# An antibody Fv against a Microvirga RNA polymerase alpha domain

The binder covered a patch of helices and loops, mixing charged side chains, small hydrophobic spots and exposed backbone, on an RNA polymerase alpha subunit C-terminal domain-containing protein from Microvirga. Every structure and binding outcome here came from computation, not experiment.

Target: MPHGKWERLEEGPIRGLRLPLNAWAALRREGITTIGQLRAVADRLETFPGIGPKTAQIIREELARVTAARKPF

Starting antibody: VH: QVQLVQSGAEVKKPGASVKLSCKASGYTFENSKMHWVRQAPGQSLEWLGWINVFIGIKQYSQKFQDRVTITRDTSARTSYMELSSLRSGDTAVYFCARAQINRGSYALDYWGKGTLVTVSS VL: DIQMTQSPDSLAVSLGERATINCKSSQSLFDSEDNKNFLAWYQQKPGQPPKVLIYWGSTRYSGVPDRFSASGSGTDFTLTISSLQAADVAVYYCHQEQSAVVTFGQGTKVEIK

The predicted pose of the binder on its target:
Amino acid sequence: MPHGKWERLEEGPIRGLRLPLNAWAALRREGITTIGQLRAVADRLETFPGIGPKTAQIIREELARVTAARKPF
Amino acid sequence: QVQLVQSGAEVKKPGASVKLSCKASGYTFENSKMHWVRQAPGQSLEWLGWINVFIGIKQYSQKFQDRVTITRDTSARTSYMELSSLRSGDTAVYFCARAQINRGSYALDYWGKGTLVTVSS
Amino acid sequence: DIQMTQSPDSLAVSLGERATINCKSSQSLFDSEDNKNFLAWYQQKPGQPPKVLIYWGSTRYSGVPDRFSASGSGTDFTLTISSLQAADVAVYYCHQEQSAVVTFGQGTKVEIK
């Protein structure tokens, strides 16, 4: 069912991010546990096992959302 | 040509520390993890840990996490492994081995020749 | 930690005959996003470092002879040498990287009968 399947975004070990379960598994395999670590590799996420182009885009969008939401007054 | 050149054999007494090096050439060092794996005489391979060369993230075996430190120096294209509080059971050949990140593979495709560490009274 | 158990611990096989080595993991090594298993096989000849033979469960590494093949998925994996040669006398290890903590099987020694 290619059109009946959709991504579920779940909270996980990195506070504030909501990602598919496979994205969390891939980040755990790489030992990535903080936003800072994730940002450092954001432009090469597709090189990691388990992260395809769609998953990488979701991660980048979530990083952008969290960054924008934390703006100070 | 990919090459991992390891430092020379070491003889240590119990309670000492040893720091081994693994110099990489023939590839982009930053696009890899470096693993450290040891093998006692006649025994199986035993994983110690890895370091992501690009961002410095480390993972250690639970058995060794209180005694092992893995580092890298990107300008020297070298990874180091330090093992402290040595005991006779640490006598082994210590290998470095790389995994390339940008190939989407976890395979340890190139290995150093190993460094013998002997711990004896 | 994911435990890796190989069987048998050793085997003796006549030249030209088939050698079969099994590896079982305590947890699934399958990744549904890429349809890959995070399992590799290594060969270690006496006095040498290990060499990779197979990665992603069944993909032969470049330069590895086609008499080496591998199969399996999830928790059960097999390495096959279709026609044993003298150069294949070695210890064979399976290896997983499904988790950040890497583990090897205990090894399987292959000898000529």

Numbering runs sequentially along each chain. Antibody residues are marked heavy or light, and unmarked residues belong to the target. Each mutant was made from, and compared with, the working design, the best one so far.

## The contacts with Arg29 and Arg44

The heavy N31W/N102G plus light F38Y/Q98W mutant was predicted to leave the antibody far less able to bind. Originally, heavy Asn31 and light Gln98 hydrogen-bonded to Arg44 and Arg29, heavy Asn102 met Thr47, and light Phe38 lay against Arg29 and Pro49. No reliable pose emerged, so the damage could not be traced.

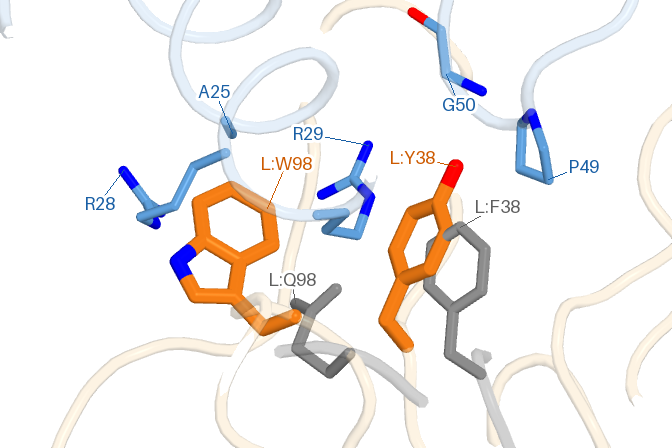
Light F38Y/Q98W near Arg28, Arg29 and Pro49, with old side chains gray, new ones orange and target residues blue. In every panel, a dashed line is a polar contact in that particular model; only those that persist from model to model count as bonds in the text.

For heavy N31R/F54L/I55V/I57F, predicted affinity fell. Heavy Arg31 lost the hydrogen bond to Arg44, heavy Leu54 kept Arg44 but lost Val41, and heavy Phe57 no longer reached Gly31. Heavy Val55 still met Val41. Thinner coverage probably outweighed the new ring.

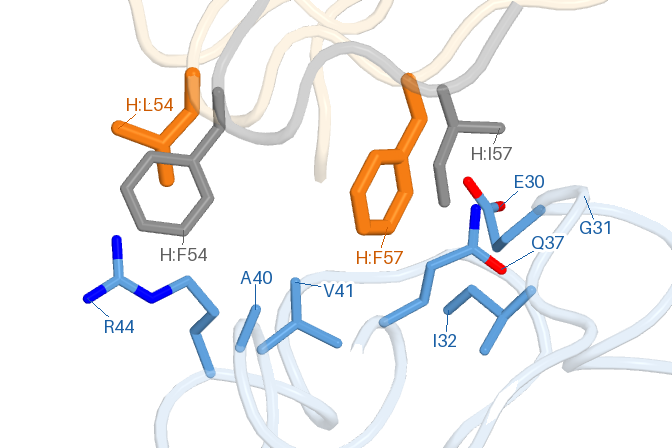
Heavy I57F/F54L beside Gly31, Ile32, Gln37, Val41 and Arg44.

With heavy N31R/S105L and light Q98K introduced, modelled affinity held steady. Heavy Arg31 placed a like charge near Arg44, heavy Leu105 found no lasting contact, and light Lys98 bonded to Arg29 through its own backbone. New backbone bonds from heavy Asn102 and Arg103 to Thr47 may have offset the repulsion.

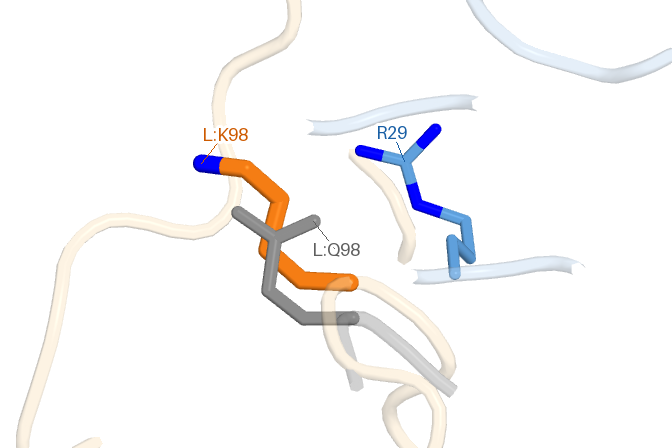
Light Q98K beside Arg29.

The interaction made by light Q98F lost predicted strength. Glutamine had hydrogen-bonded to Arg29, whereas the ring, with no polar group to offer, only grazed it. Light Glu33 also lost Gly50.

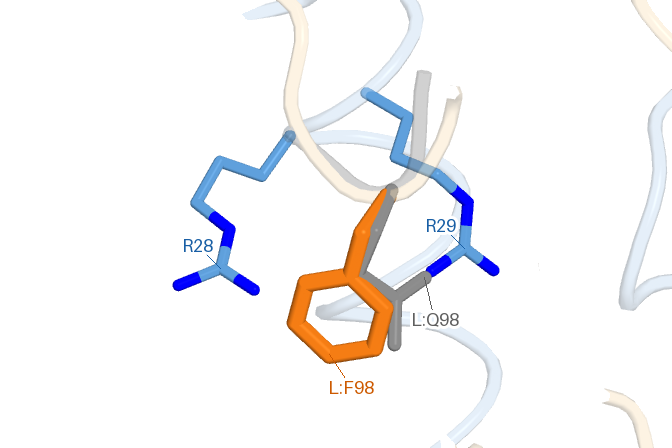
Light Q98F near Arg28 and Arg29.

## The Pro49–Gly52 loop and Glu30

The heavy Q59L plus light E33Y/E97W/S99D mutant was expected to bind about as well as the working design. Light Tyr33 traded firm contact with Gly50 for glancing ones around it, while the backbones of light Trp97 and Gln98 bonded to Arg29. Heavy Leu59 and light Asp99 contributed little. Gains and losses apparently balanced.

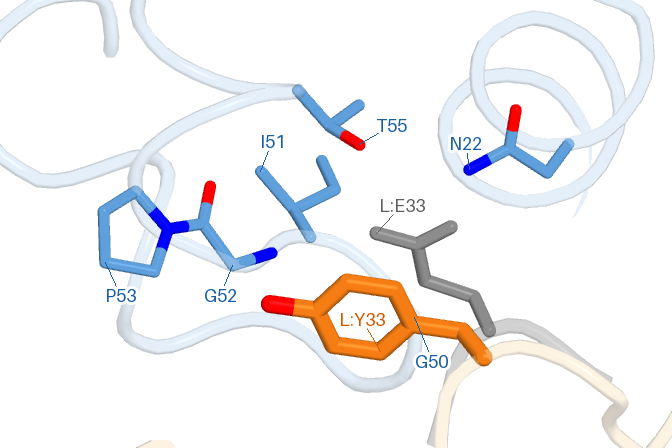
Light E33Y near Asn22, Gly50, Gly52 and Thr55.

For heavy F54L/I101K/G104Y with light F38Y, computed affinity dropped. Heavy Leu54 again lost Val41, and light Tyr38 lost Pro49. Heavy Lys101 kept Phe48, but heavy Tyr104 found no stable partner. Heavy Lys33 also exchanged its Glu30 salt bridge for a bond to the Arg29 backbone, plausibly a poor trade.

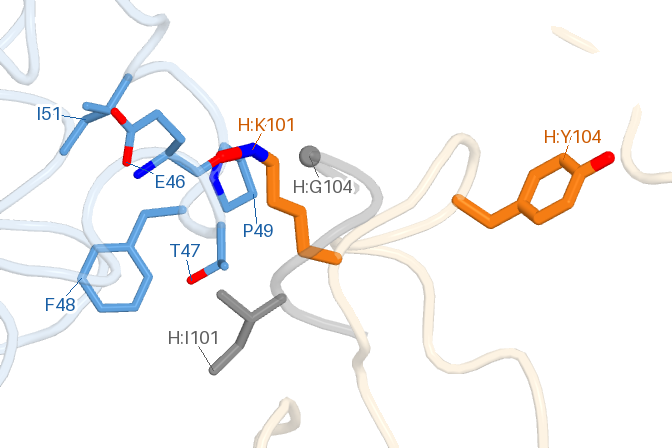
Heavy I101K/G104Y near Thr47, Phe48 and Pro49, with the old binder laid onto the new pose.

With heavy K33M/I55M/I57V and light D34E, predicted affinity fell steeply. Methionine could not replace the salt bridge from heavy Lys33 to Glu30. The other mutations altered hydrophobic contacts around Ile32 and Val41 and lengthened the side chain bonded to the Gly50 backbone. Without a dependable pose, the cause remained open.

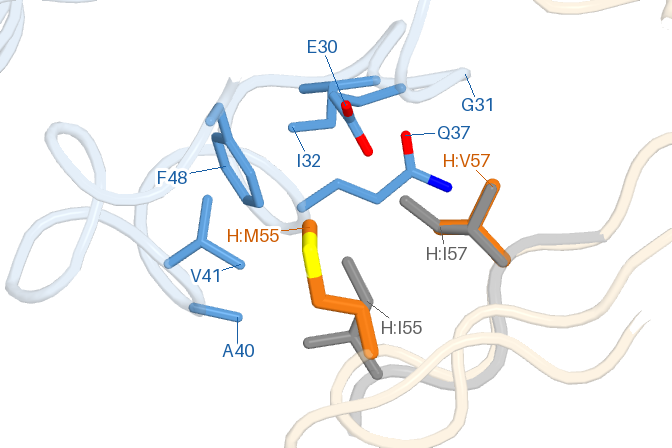
Heavy I55M/I57V near Ile32, Gln37 and Val41, with the mutant laid onto the earlier pose.

Light E33K kept the modelled strength of the interaction. Its contact moved from Gly50 to Asn22, and heavy Lys33 gained a bond to the Arg29 backbone. Tolerance of a charge reversal suggested that the acid was not essential here.

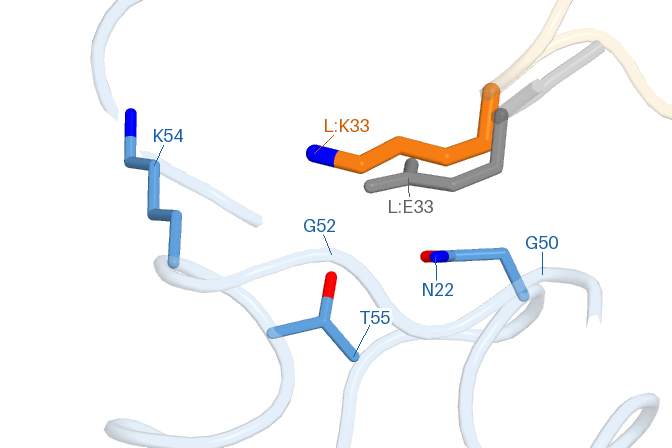
Light E33K near Asn22, Gly50 and Lys54.

## Heavy CDR3 and the flanking loops

Heavy G104W was predicted to make the antibody better able to bind, and became the working design. Glycine had brushed Thr47 and Pro49, and tryptophan made no persistent contact in this model. Neighboring heavy Arg103, however, gained a backbone-to-backbone bond with Thr47 and settled against Thr47 and Phe48. Replacing flexible glycine may have steadied the loop, although tyrosine here had brought no such contacts in its combination.

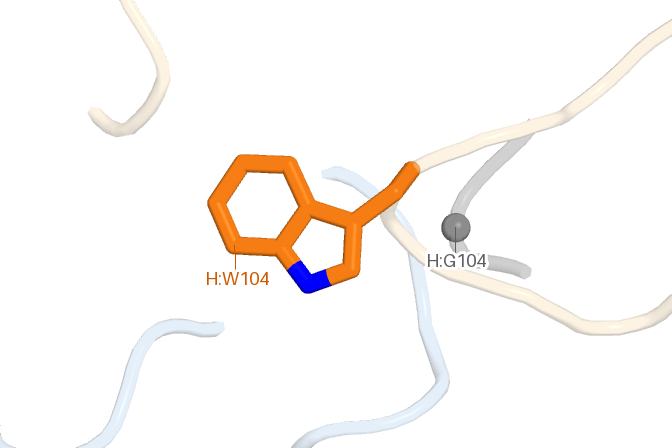
Heavy G104W, with the old binder laid onto the new pose and no target residue close enough to draw.

For heavy I57S, predicted affinity stayed level, and the mutation was not kept. Serine gave up Ile32 and Gln37 but retained Gly31 and hydrogen-bonded to the Glu30 backbone. A small polar group seemingly compensated for lost hydrophobic surface.

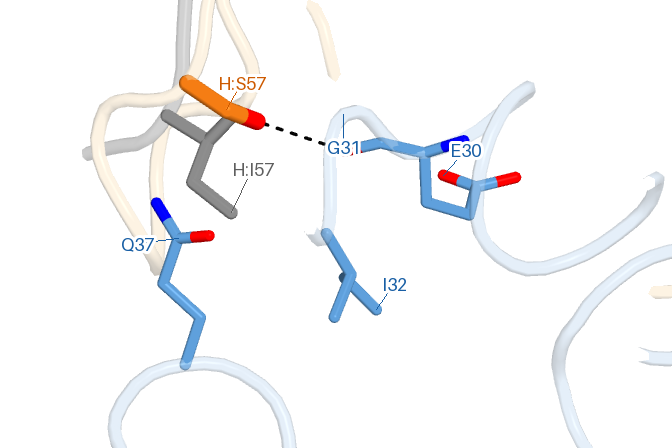
Heavy I57S beside Glu30, Gly31, Ile32 and Gln37.

With heavy F54I/R103N and light E33S/Q98E, computed affinity fell sharply. The pose shifted, and heavy Asn103 lost arginine's whole hold on Glu46, Thr47, Phe48 and Ile51. Heavy Ile54 lost Val41, and light Ser33 lost the hydrogen bonds glutamate had made to Asn22, Gly52 and Thr55 in the working design. Light Glu98 formed salt bridges with Arg28 and Arg29, but these evidently could not compensate.

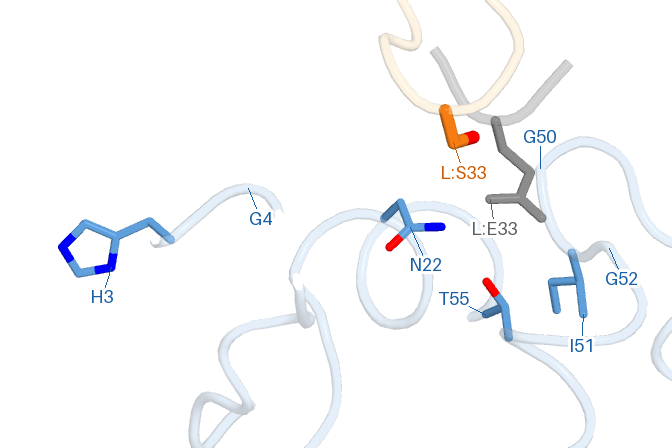
Light E33S near Asn22, Gly50, Gly52 and Thr55.

Light D34T weakened the modelled interaction. Aspartate had hydrogen-bonded to the Gly50 backbone, which threonine hardly reached. Light Glu33 also lost Gly52, and heavy Arg103 lost Phe48, suggesting that this one bond helped seat neighboring contacts.

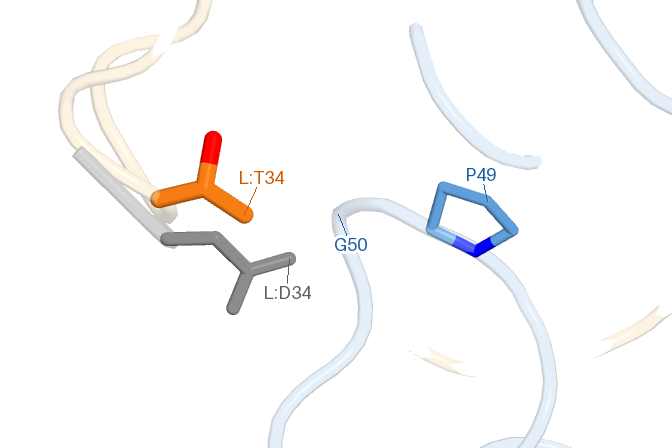
Light D34T beside Pro49 and Gly50.

The heavy G56D/I101L plus light D31E mutant was expected to bind better, and all three mutations were carried forward. The longer light Glu31 rested against Gly50, which aspartate had only skimmed, and heavy Arg103 gained Pro49. Yet heavy Leu101 loosened its contact with Thr47 and lost Phe48, and heavy Asp56 had no steady partner. These contacts did not clearly explain the gain.

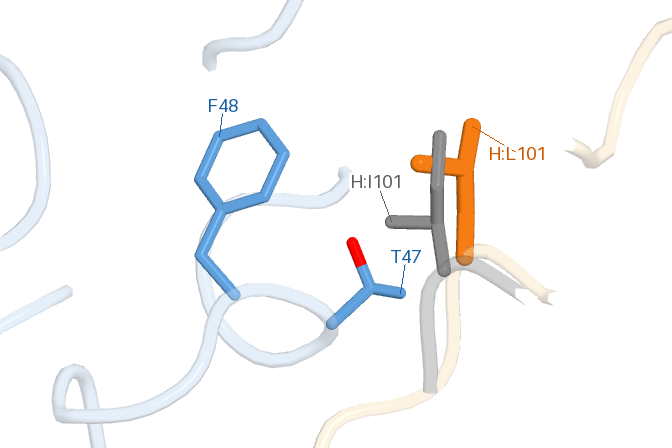
Heavy I101L beside Thr47 and Phe48.

## The exposed backbone at Glu30–Gly31 and Glu46–Ile51

For heavy I57S/K58T/R103K with light Q98F, predicted affinity rose, making this the working design. Heavy Lys103 preserved arginine's contacts and added a bond to the Glu46 backbone, as suits an amine among carbonyls. Heavy Ser57 bonded to the Gly31 backbone, while heavy Lys33 and Trp50 drew against Glu30 and Gly31. Light Phe98 retained only its backbone bond to Arg29, and heavy Thr58 stayed clear of the target.

On earlier backgrounds, heavy I57S alone had been neutral and light Q98F alone unfavorable. The benefit might therefore have come from the other mutations or from the combination.

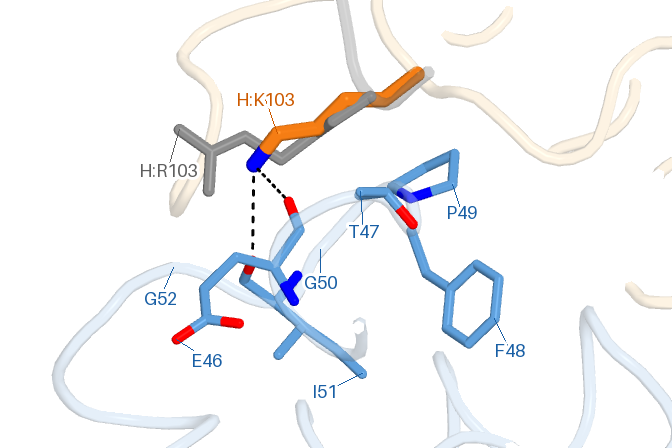
Heavy R103K among Glu46, Thr47, Phe48, Pro49 and Ile51.

With heavy N52Y/S57N/Y106W and light F98Y, modelled affinity dropped substantially. Heavy Tyr52 lost asparagine's bond to the Glu30 backbone, heavy Trp106 lost Pro49, and heavy Phe54 left Val41. Heavy Asn57 bonded to the Glu30 and Gly31 backbones, and light Tyr98 kept its Arg29 bond. The larger rings may have disturbed a close fit.

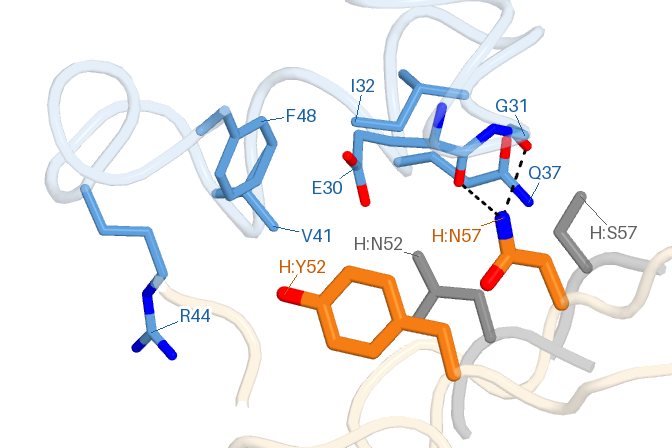
Heavy S57N/N52Y near Glu30, Gly31, Val41 and Phe48.

The interaction made by heavy Q100V/K103P/A107Y lost much of its predicted strength. Heavy positions 100 and 107 had no lasting target contact before or after, but heavy Pro103 reduced lysine's network to a faint touch on Thr47. Proline lacks both a backbone NH and a long charged side chain, making it the likeliest cause.

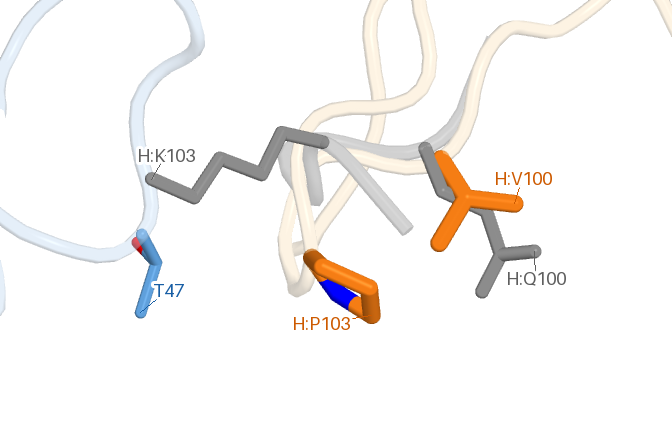
Heavy K103P/Q100V near Thr47, with the old binder laid onto the new pose.

The heavy W50R/N102H plus light S99G mutant was predicted to bind less well. Heavy Trp50 had spread across Arg29, Glu30 and Gly31, whereas arginine offered only a bond to the Arg29 backbone. Heavy His102 gained Thr47 as heavy Trp104 lost it, and light Gly99 changed little. Losing the broad ring probably mattered most.

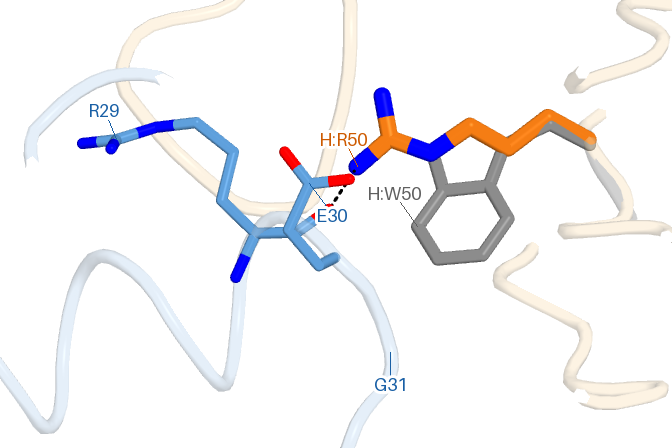
Heavy W50R beside Arg29, Glu30 and Gly31.

## The whole interface

The best design carried heavy G56D/I57S/K58T/I101L/R103K/G104W and light D31E/Q98F. It had a confidently modelled interface and was predicted to bind far better than the starting antibody.

Final antibody: VH: QVQLVQSGAEVKKPGASVKLSCKASGYTFENSKMHWVRQAPGQSLEWLGWINVFIDSTQYSQKFQDRVTITRDTSARTSYMELSSLRSGDTAVYFCARAQLNKWSYALDYWGKGTLVTVSS VL: DIQMTQSPDSLAVSLGERATINCKSSQSLFESEDNKNFLAWYQQKPGQPPKVLIYWGSTRYSGVPDRFSASGSGTDFTLTISSLQAADVAVYYCHQEFSAVVTFGQGTKVEIK

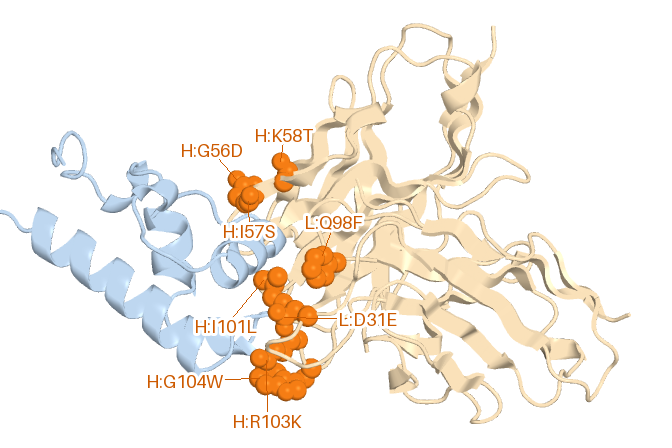
The final complex, with the target pale blue, the binder pale orange and mutated side chains as orange spheres.

The predictions favored side chains that bond to this target's exposed backbone: lysine or arginine at heavy 103 for the Glu46–Ile51 stretch, aspartate at light 34 for Gly50, and asparagine at heavy 52 for Glu30. Tryptophan at heavy 104 appeared to support the first of these. Heavy Lys33 supplied the countercharge for Glu30, while aromatic heavy Trp50, heavy Phe54 and light Phe38 covered Arg29–Gly31, Val41 and Pro49, respectively. Heavy 57 accepted isoleucine or serine, light 33 tolerated either charge, and the value of phenylalanine at light 98 seemed to depend on context.

The predictions disfavored threonine at light 34. With less certainty, since these changes came in combinations, they also argued against asparagine or proline at heavy 103, aliphatic replacements at heavy 54, extra bulk at heavy 52, and giving up either heavy Trp50 or the Glu30 salt bridge.